A nanobody against an AsnC family transcriptional regulator

A site that mixes backbone hydrogen-bonding groups, hydrophobic side chains and charges of both signs asks a binder to repay the cost of displacing water in several ways at once. This AsnC family transcriptional regulator from Alphaproteobacteria presented such a site across strand, helix and loop. All structures and binding outcomes here were computed, not measured.

Target sequence: MRCVFINIRCKPGQSYRVAEAIALREIHSELYSTSGPFDLLLKLYIPEGEDIGKFINDNLLDIDGIERTETTLTFKAF

Starting nanobody: EVQLQASGGGLVQAGGSLRLSCAASGSVSNFVLSAWYRQSPGKERELVAKSQSGRPTYADSVKGRFTISNDAAKNTVDLQMNSLKPEDTAVYYCNAWVDLGVGGVYSFREVWGQGTQVTVSS

Here is the predicted structure of the unmutated complex.
């Protein structure tokens, strides 16, 4: 499994709706609310060999209330 | 800093065809989720067509007449409208998710275009 972090900016007042929608997707993930320029931080576990951009598109981008996302790749867990 | 520009609208006779095109300004990666909406006077904006990972879906009122497609060479999302009816008269808006990432980092953002008027006369 490959781990990536996705920062999610939600439209005003939409963070709880977005969080609930992500939880219903039944994807291997952990979700947190955060301070700063983003509203949510999603830790996402992606199967090896899976296209990361396609995985994000297929699982997240059609959720109403998301304004933008930004991916942080990881290389090694310590 | 990224905007979508819709073009290709105009006046056409019933039964005719138009092709709408939606282009991103600036340096943009591929569109990853794109859609066309329309709004007639006095009505709410409605989804016409959506393309997600190359898989199109259509409103029932346009199935078989409209085709959404991506043109990778032009970096556009197009809507081919055939067999146009007066009921298709509306302002058409494009909407897309674009990747603004650099160097393989994914940075997805939803953007909207300005509308383009389509008028279908009998």
């Amino acid at each position: 499994m490959r781990c990536v972090f996705i920062n999610i900016r939600c439209k005003p007042g939409q963070s709880y709706r977005v969080a609930e929608a992500i939880a219903l997707r039944e994807i291997h993930s952990e979700l947190y609310s955060t301070s700063g320029p983003f509203d949510l931080l999603l830790k996402l576990y992606i199967p090896e060999g899976e296209d990361i951009g396609k995985f994000i598109n297929d699982n997240l981008l059609d959720i109403d209330g998301i304004e933008r996302t930004e991916t942080t790749l990881t290389f090694k867990a310590f | 800093e990224v905007q979508l520009q819709a073009s290709g609208g105009g006046l056409v006779q019933a039964g005719g065809s138009l092709r709408l095109s939606c282009a991103a300004s600036g340096s943009v990666s591929n569109f990853v989720l794109s859609a066309w909406y329309r709004q007639s006077p006095g009505k709410e904006r409605e989804l016409v067509a959506k393309s997600q990972s190359g898989r199109p879906t259509y409103a029932d009122s346009v199935k078989g007449r409209f085709t959404i497609s991506n043109d990778a060479a032009k970096n556009t999302v197009d809507l081919q409208m055939n067999s146009l009816k007066p009921e298709d008269t509306a302002v058409y808006y494009c909407n897309a998710w674009v990747d603004l990432g650099v160097g393989g980092v994914y940075s997805f953002r939803e953007v909207w275009g300005q509308g383009t008027q389509v008028t279908v006369s009998s």

Residues were numbered sequentially along each chain, not by an antibody scheme. Initially, the binder's CDR3 residues Y106, F108 and E110 paired backbones with target T71, T69 and E67, while CDR1 and CDR2 met the stretch from target N57 to D62. Each round made swaps in the template, the best binder so far.

With Y106->L/S107->T/F108->I, predicted binding ended up far worse. Y106 had rested against target I52, G53 and T71, and F108 against target I56 and L61, while S107 made little contact. No reliable pose emerged, possibly because aliphatic side chains could not replace the two rings.

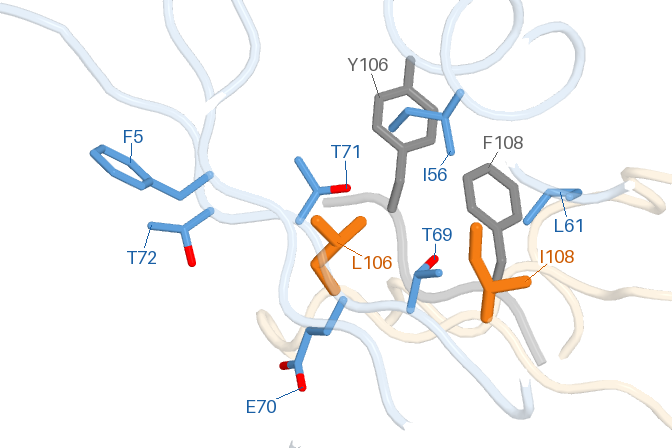
Y106->L/F108->I is overlaid on the template's pose, with old side chains gray, new ones orange and target residues, including I56, L61 and T71, blue. Only one of the repeated predictions is pictured each time, with dashes for its possible hydrogen bonds; the text counts only contacts that most of the models share.

V105->E/Y106->G/F108->G was examined next, and the prediction was a heavy loss. V105 had only grazed target T71, so the failure to find a dependable pose more likely reflected the glycines, which removed both rings and would loosen the paired backbone.

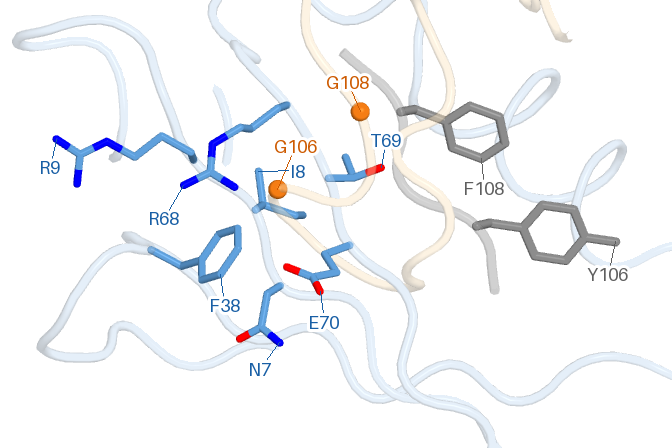
Y106->G/F108->G is overlaid on the template's pose near target R68, T69 and E70.

The S34->T/R109->E variant was predicted to bind better and became the template. R109 had held a positive charge beside target R68, and E109 turned that repulsion into a salt bridge. Binder S107 also gained a hydrogen bond to that arginine. Position 34 stayed clear of the target, making charge reversal the likelier cause, though it was not tested alone.

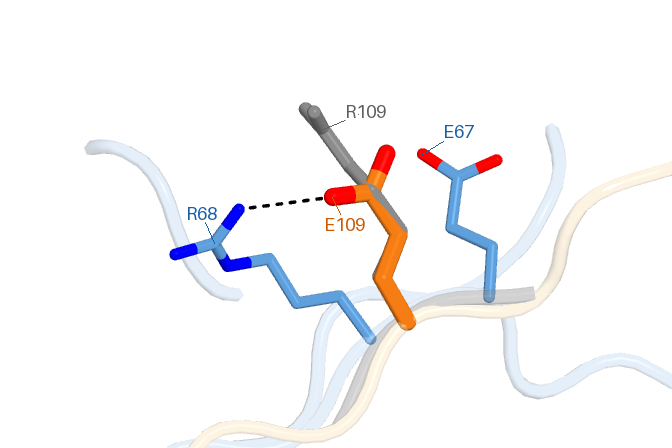
R109->E is shown with target E67 and R68.

As for L33->V/F108->I, modelled binding ended up worse. L33 had leaned on target L61 and D62, whereas valine only brushed L61. I108 kept its backbone pairing and its contact with target L61 but lost G53 and I56. Hydrogen bonds from binder V32, S53 and W97 also vanished, suggesting that the smaller side chains seated the interface less well.

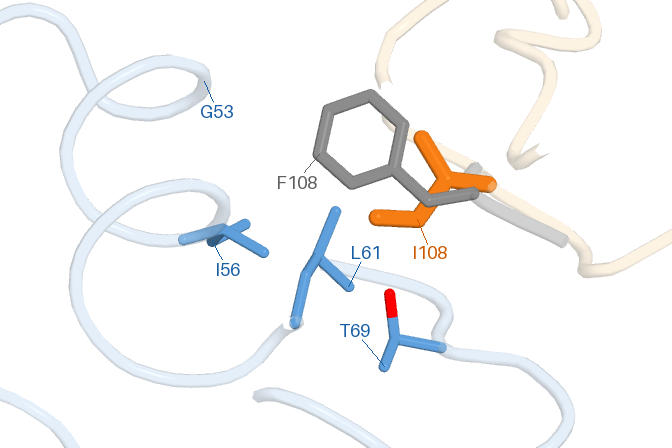
F108->I is shown with target G53, I56, L61 and T69.

For S53->W/L100->D/Y106->K, the computed result was a large loss, with no trustworthy pose. S53 had hydrogen-bonded to target N57 and D58, while L100 scarcely reached target R68. Tryptophan may have crowded a polar spot, and lysine may have suited the surface at target I52 poorly.

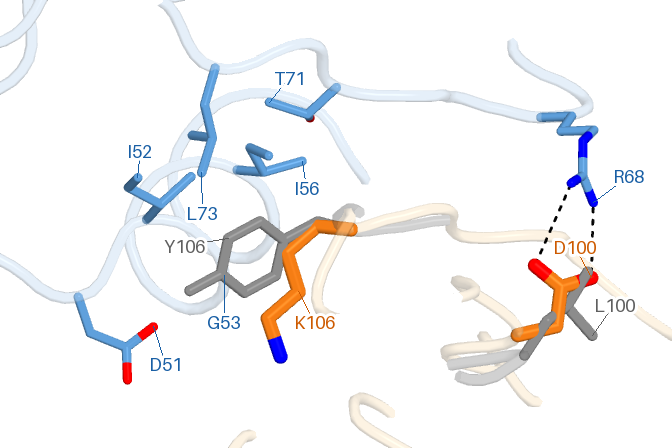
L100->D/Y106->K is shown with target I52, G53, R68 and T71.

The V32->S/L33->I variant was dropped for weaker predicted binding. S32 hydrogen-bonded to target N57 but gave up valine's packing against N57 and L61, while I33 retained leucine's partners. Lost nonpolar contact or isoleucine's different branching could have been responsible.

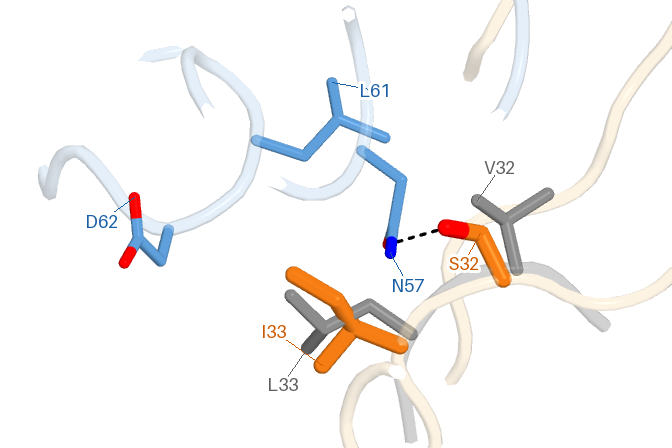
V32->S/L33->I is shown with target N57, L61 and D62.

With S53->F/Y106->F/F108->V, the binder was expected to fare far worse and could not be placed reliably. Position 53 lost its hydrogen-bonding hydroxyl, and position 108 lost the ring that had covered target G53, I56 and L61. Those changes obscured any effect of the milder swap at 106.

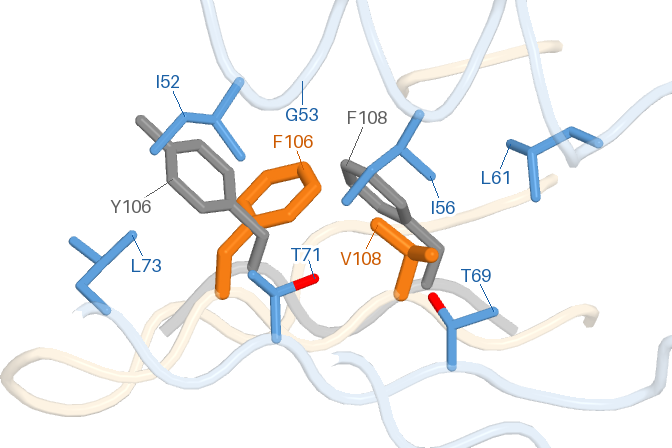
Y106->F/F108->V is shown with target I52, I56, L61 and T71.

The round testing V32->L/W97->P/F108->I gave a steep predicted loss and no settled pose. W97 had lain against target L61, I66, E67 and R68 and hydrogen-bonded to the L61 backbone. Proline may have distorted the base of CDR3, compounding the missing ring at 108. The part played by L32 was unclear.

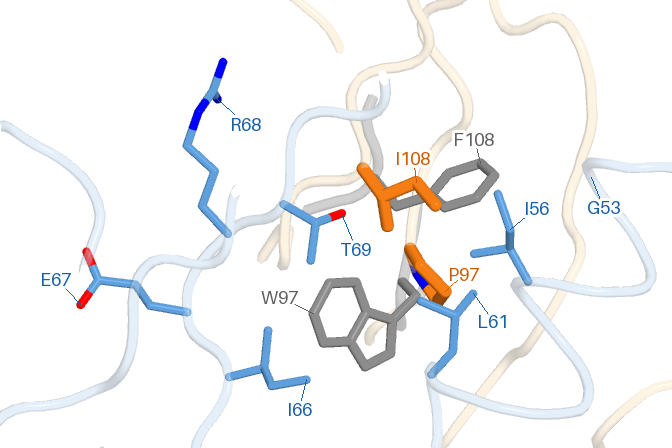
W97->P/F108->I is shown with target I56, L61, I66 and R68.

The V32->K/K50->R/V105->L variant brought neither gain nor loss in predicted binding, so the template stood. K32 still lay against target N57 and L61, presumably through its hydrocarbon stem, although valine's backbone hydrogen bond was gone. Positions 50 and 105 remained marginal contacts.

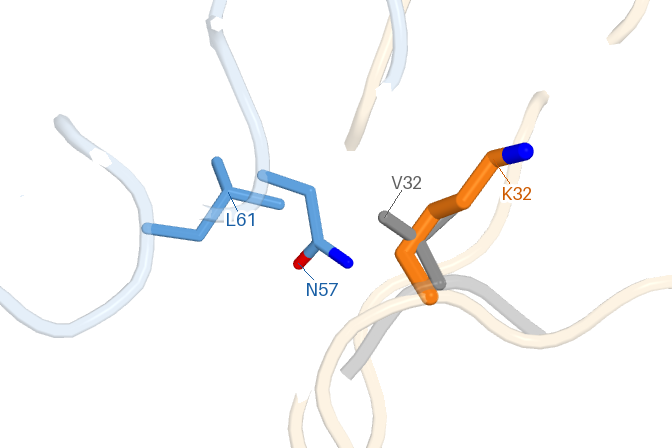
V32->K is shown with target N57 and L61.

As for S107->I/F108->Y/E110->N, computed binding ended up better, and all three swaps were carried forward. I107 traded a hydrogen bond to target R68 for packing against E70, and Y108 kept a ring on target I56 and L61. N110 surrendered the salt bridge to target K11 but preserved the backbone pairing. Binder Y106 also reached target L73, and binder E109 bridged to target R9, suggesting a better fit along the whole segment.

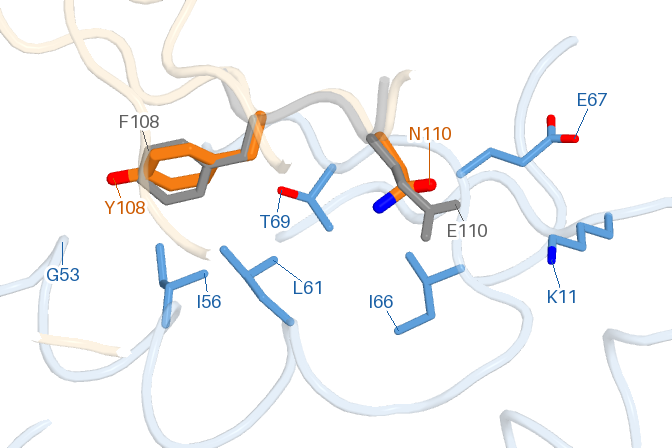
F108->Y/E110->N is shown with target K11, I56, L61 and E67.

When L100->N/G104->I was examined, the result was a predicted loss. I104 settled against target L73, which glycine had hardly reached, while N100 made no lasting contact. Binder E109 lost its bridge to target R9, and binder V32 left target L61, perhaps outweighing the new packing.

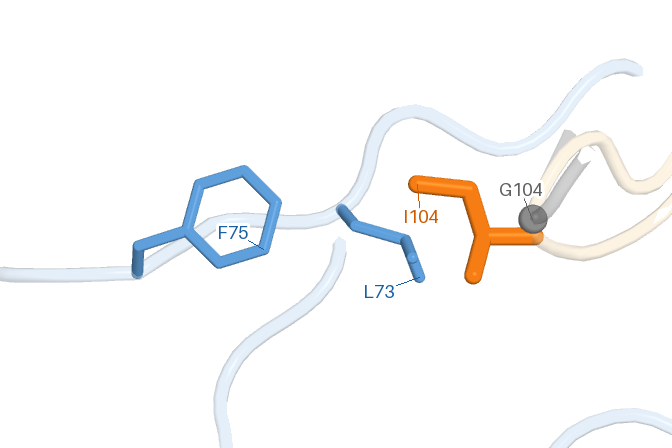
G104->I is shown with target L73 and F75.

The S53->Q/W97->E/Y108->D variant was discarded, with far poorer modelled binding and no credible pose. S53 was by then a faint contact, but both rings had flanked target L61. Carboxylates in their place would probably have been costly to bury.

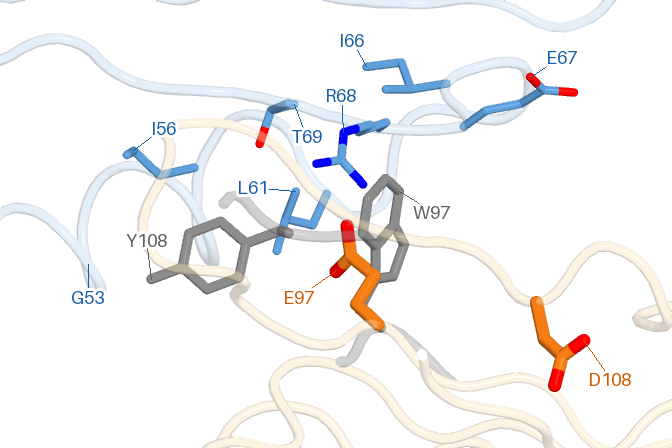
W97->E/Y108->D is overlaid on the template's pose near target I56, L61 and I66.

With V32->P/L100->F/N110->D, predicted binding ended up much weaker, and the pose was unresolved. Proline may have disturbed the backbone hydrogen bond from binder position 32 to target N57, and F100 added bulk at the rim. D110 would sit near target E67, but glutamate had been tolerated there, so charge alone was a doubtful explanation.

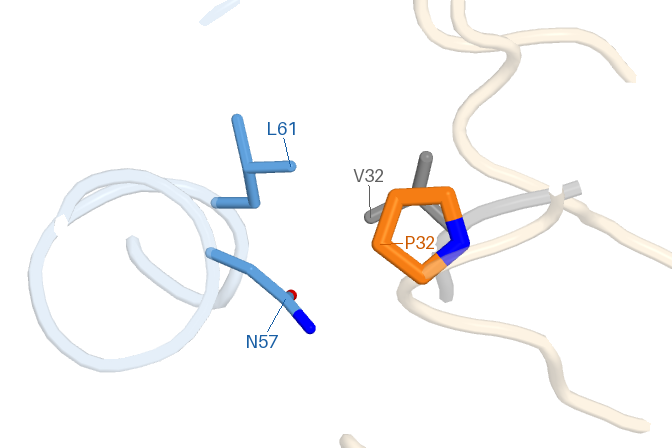
V32->P is shown with target N57 and L61.

For Q52->H/S53->L/Y108->N, the calculation returned a severe loss and no firm placement. Q52 had hydrogen-bonded to the backbone of target N57. Histidine and the neighbouring leucine may have upset that polar contact, while asparagine offered little to cover target I56 and L61.

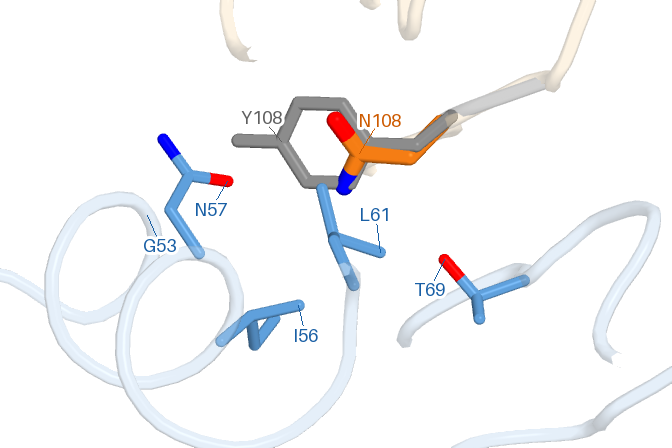
Y108->N is shown with target I56, L61 and T69.

The F31->L/G104->N/V105->T variant was predicted to bind better and became the template. Positions 31 and 105 had no persistent contact before or after, and N104 merely skimmed target L73 and F75. Binder V32 even lost contacts with target N57 and L61. The contacts did not explain the gain.

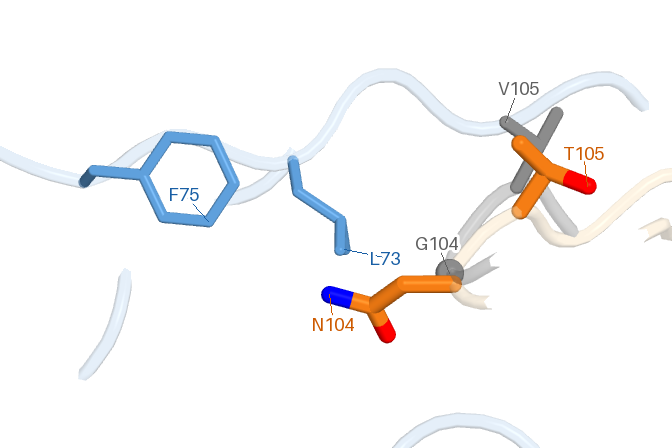
G104->N/V105->T is shown with target L73 and F75.

As for S29->N/W97->V, modelled binding ended up better, and both swaps were kept. Position 29 stayed off the target, and V97 retained only the packing against target L61. Binder Q52 gained a hydrogen bond to target N57, although it and binder L33 and S53 each lost a contact. Tryptophan was evidently dispensable, but the source of the gain remained uncertain.

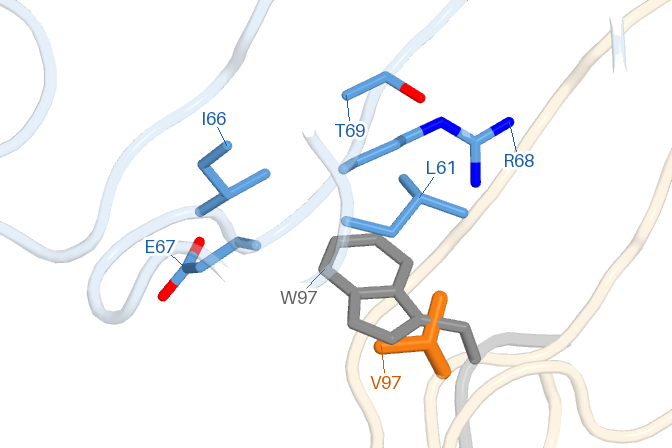
W97->V is shown with target L61, I66, E67 and R68.

N104->T/I107->V/Y108->K was then examined, and the result was a large predicted loss. T104 remained peripheral, and V107 still met target E70. K108 kept the backbone bond to target T69 but lost the packing against I56 and L61, and binder L33 and Q52 lost their holds too. Backbone pairing apparently could not compensate for the missing ring.

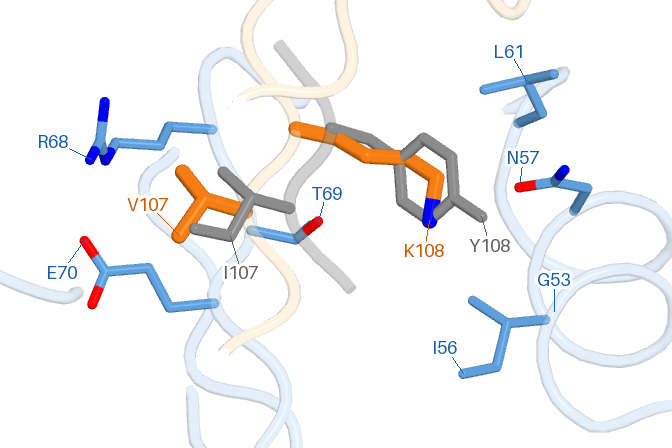
I107->V/Y108->K is shown with target I56, L61, T69 and E70.

The best design carried S29->N/F31->L/S34->T/W97->V/G104->N/V105->T/S107->I/F108->Y/R109->E/E110->N. It had a confidently modelled interface and was predicted to bind far better than the starting nanobody.

Final sequence: EVQLQASGGGLVQAGGSLRLSCAASGSVNNLVLTAWYRQSPGKERELVAKSQSGRPTYADSVKGRFTISNDAAKNTVDLQMNSLKPEDTAVYYCNAVVDLGVGNTYIYENVWGQGTQVTVSS

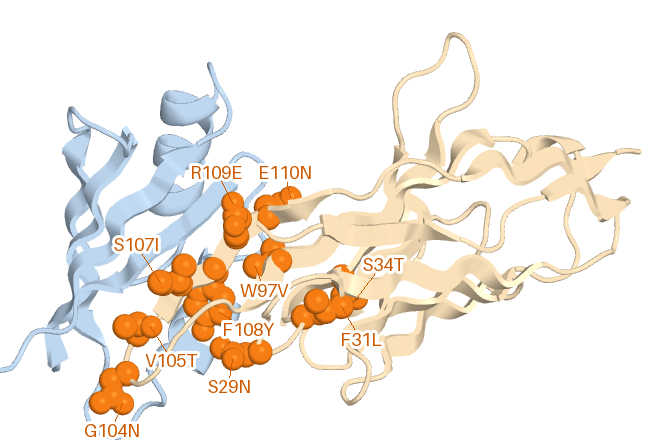
The final complex is shown with the target pale blue, the binder pale orange and side chains differing from the start as orange spheres.

The predictions favored a CDR3 whose backbone at 106, 108 and 110 paired with target T71, T69 and E67. Along it, they favored tyrosine at 106 over target I52, G53 and L73, an aromatic ring at 108 over target I56 and L61, and glutamate at 109 facing target R9 and R68. Binder I107 and N110 fitted alongside, while L33, Q52 and a hydrophobic residue at 97, where valine sufficed, supported the other flank.

They disfavored every variant lacking the ring at 108, as well as those that replaced Y106 or L33, enlarged S53 or put proline at 32 or 97. Because swaps always came in groups, these preferences were inferences, and the best supported was to keep an aromatic side chain against the target's I56 and L61.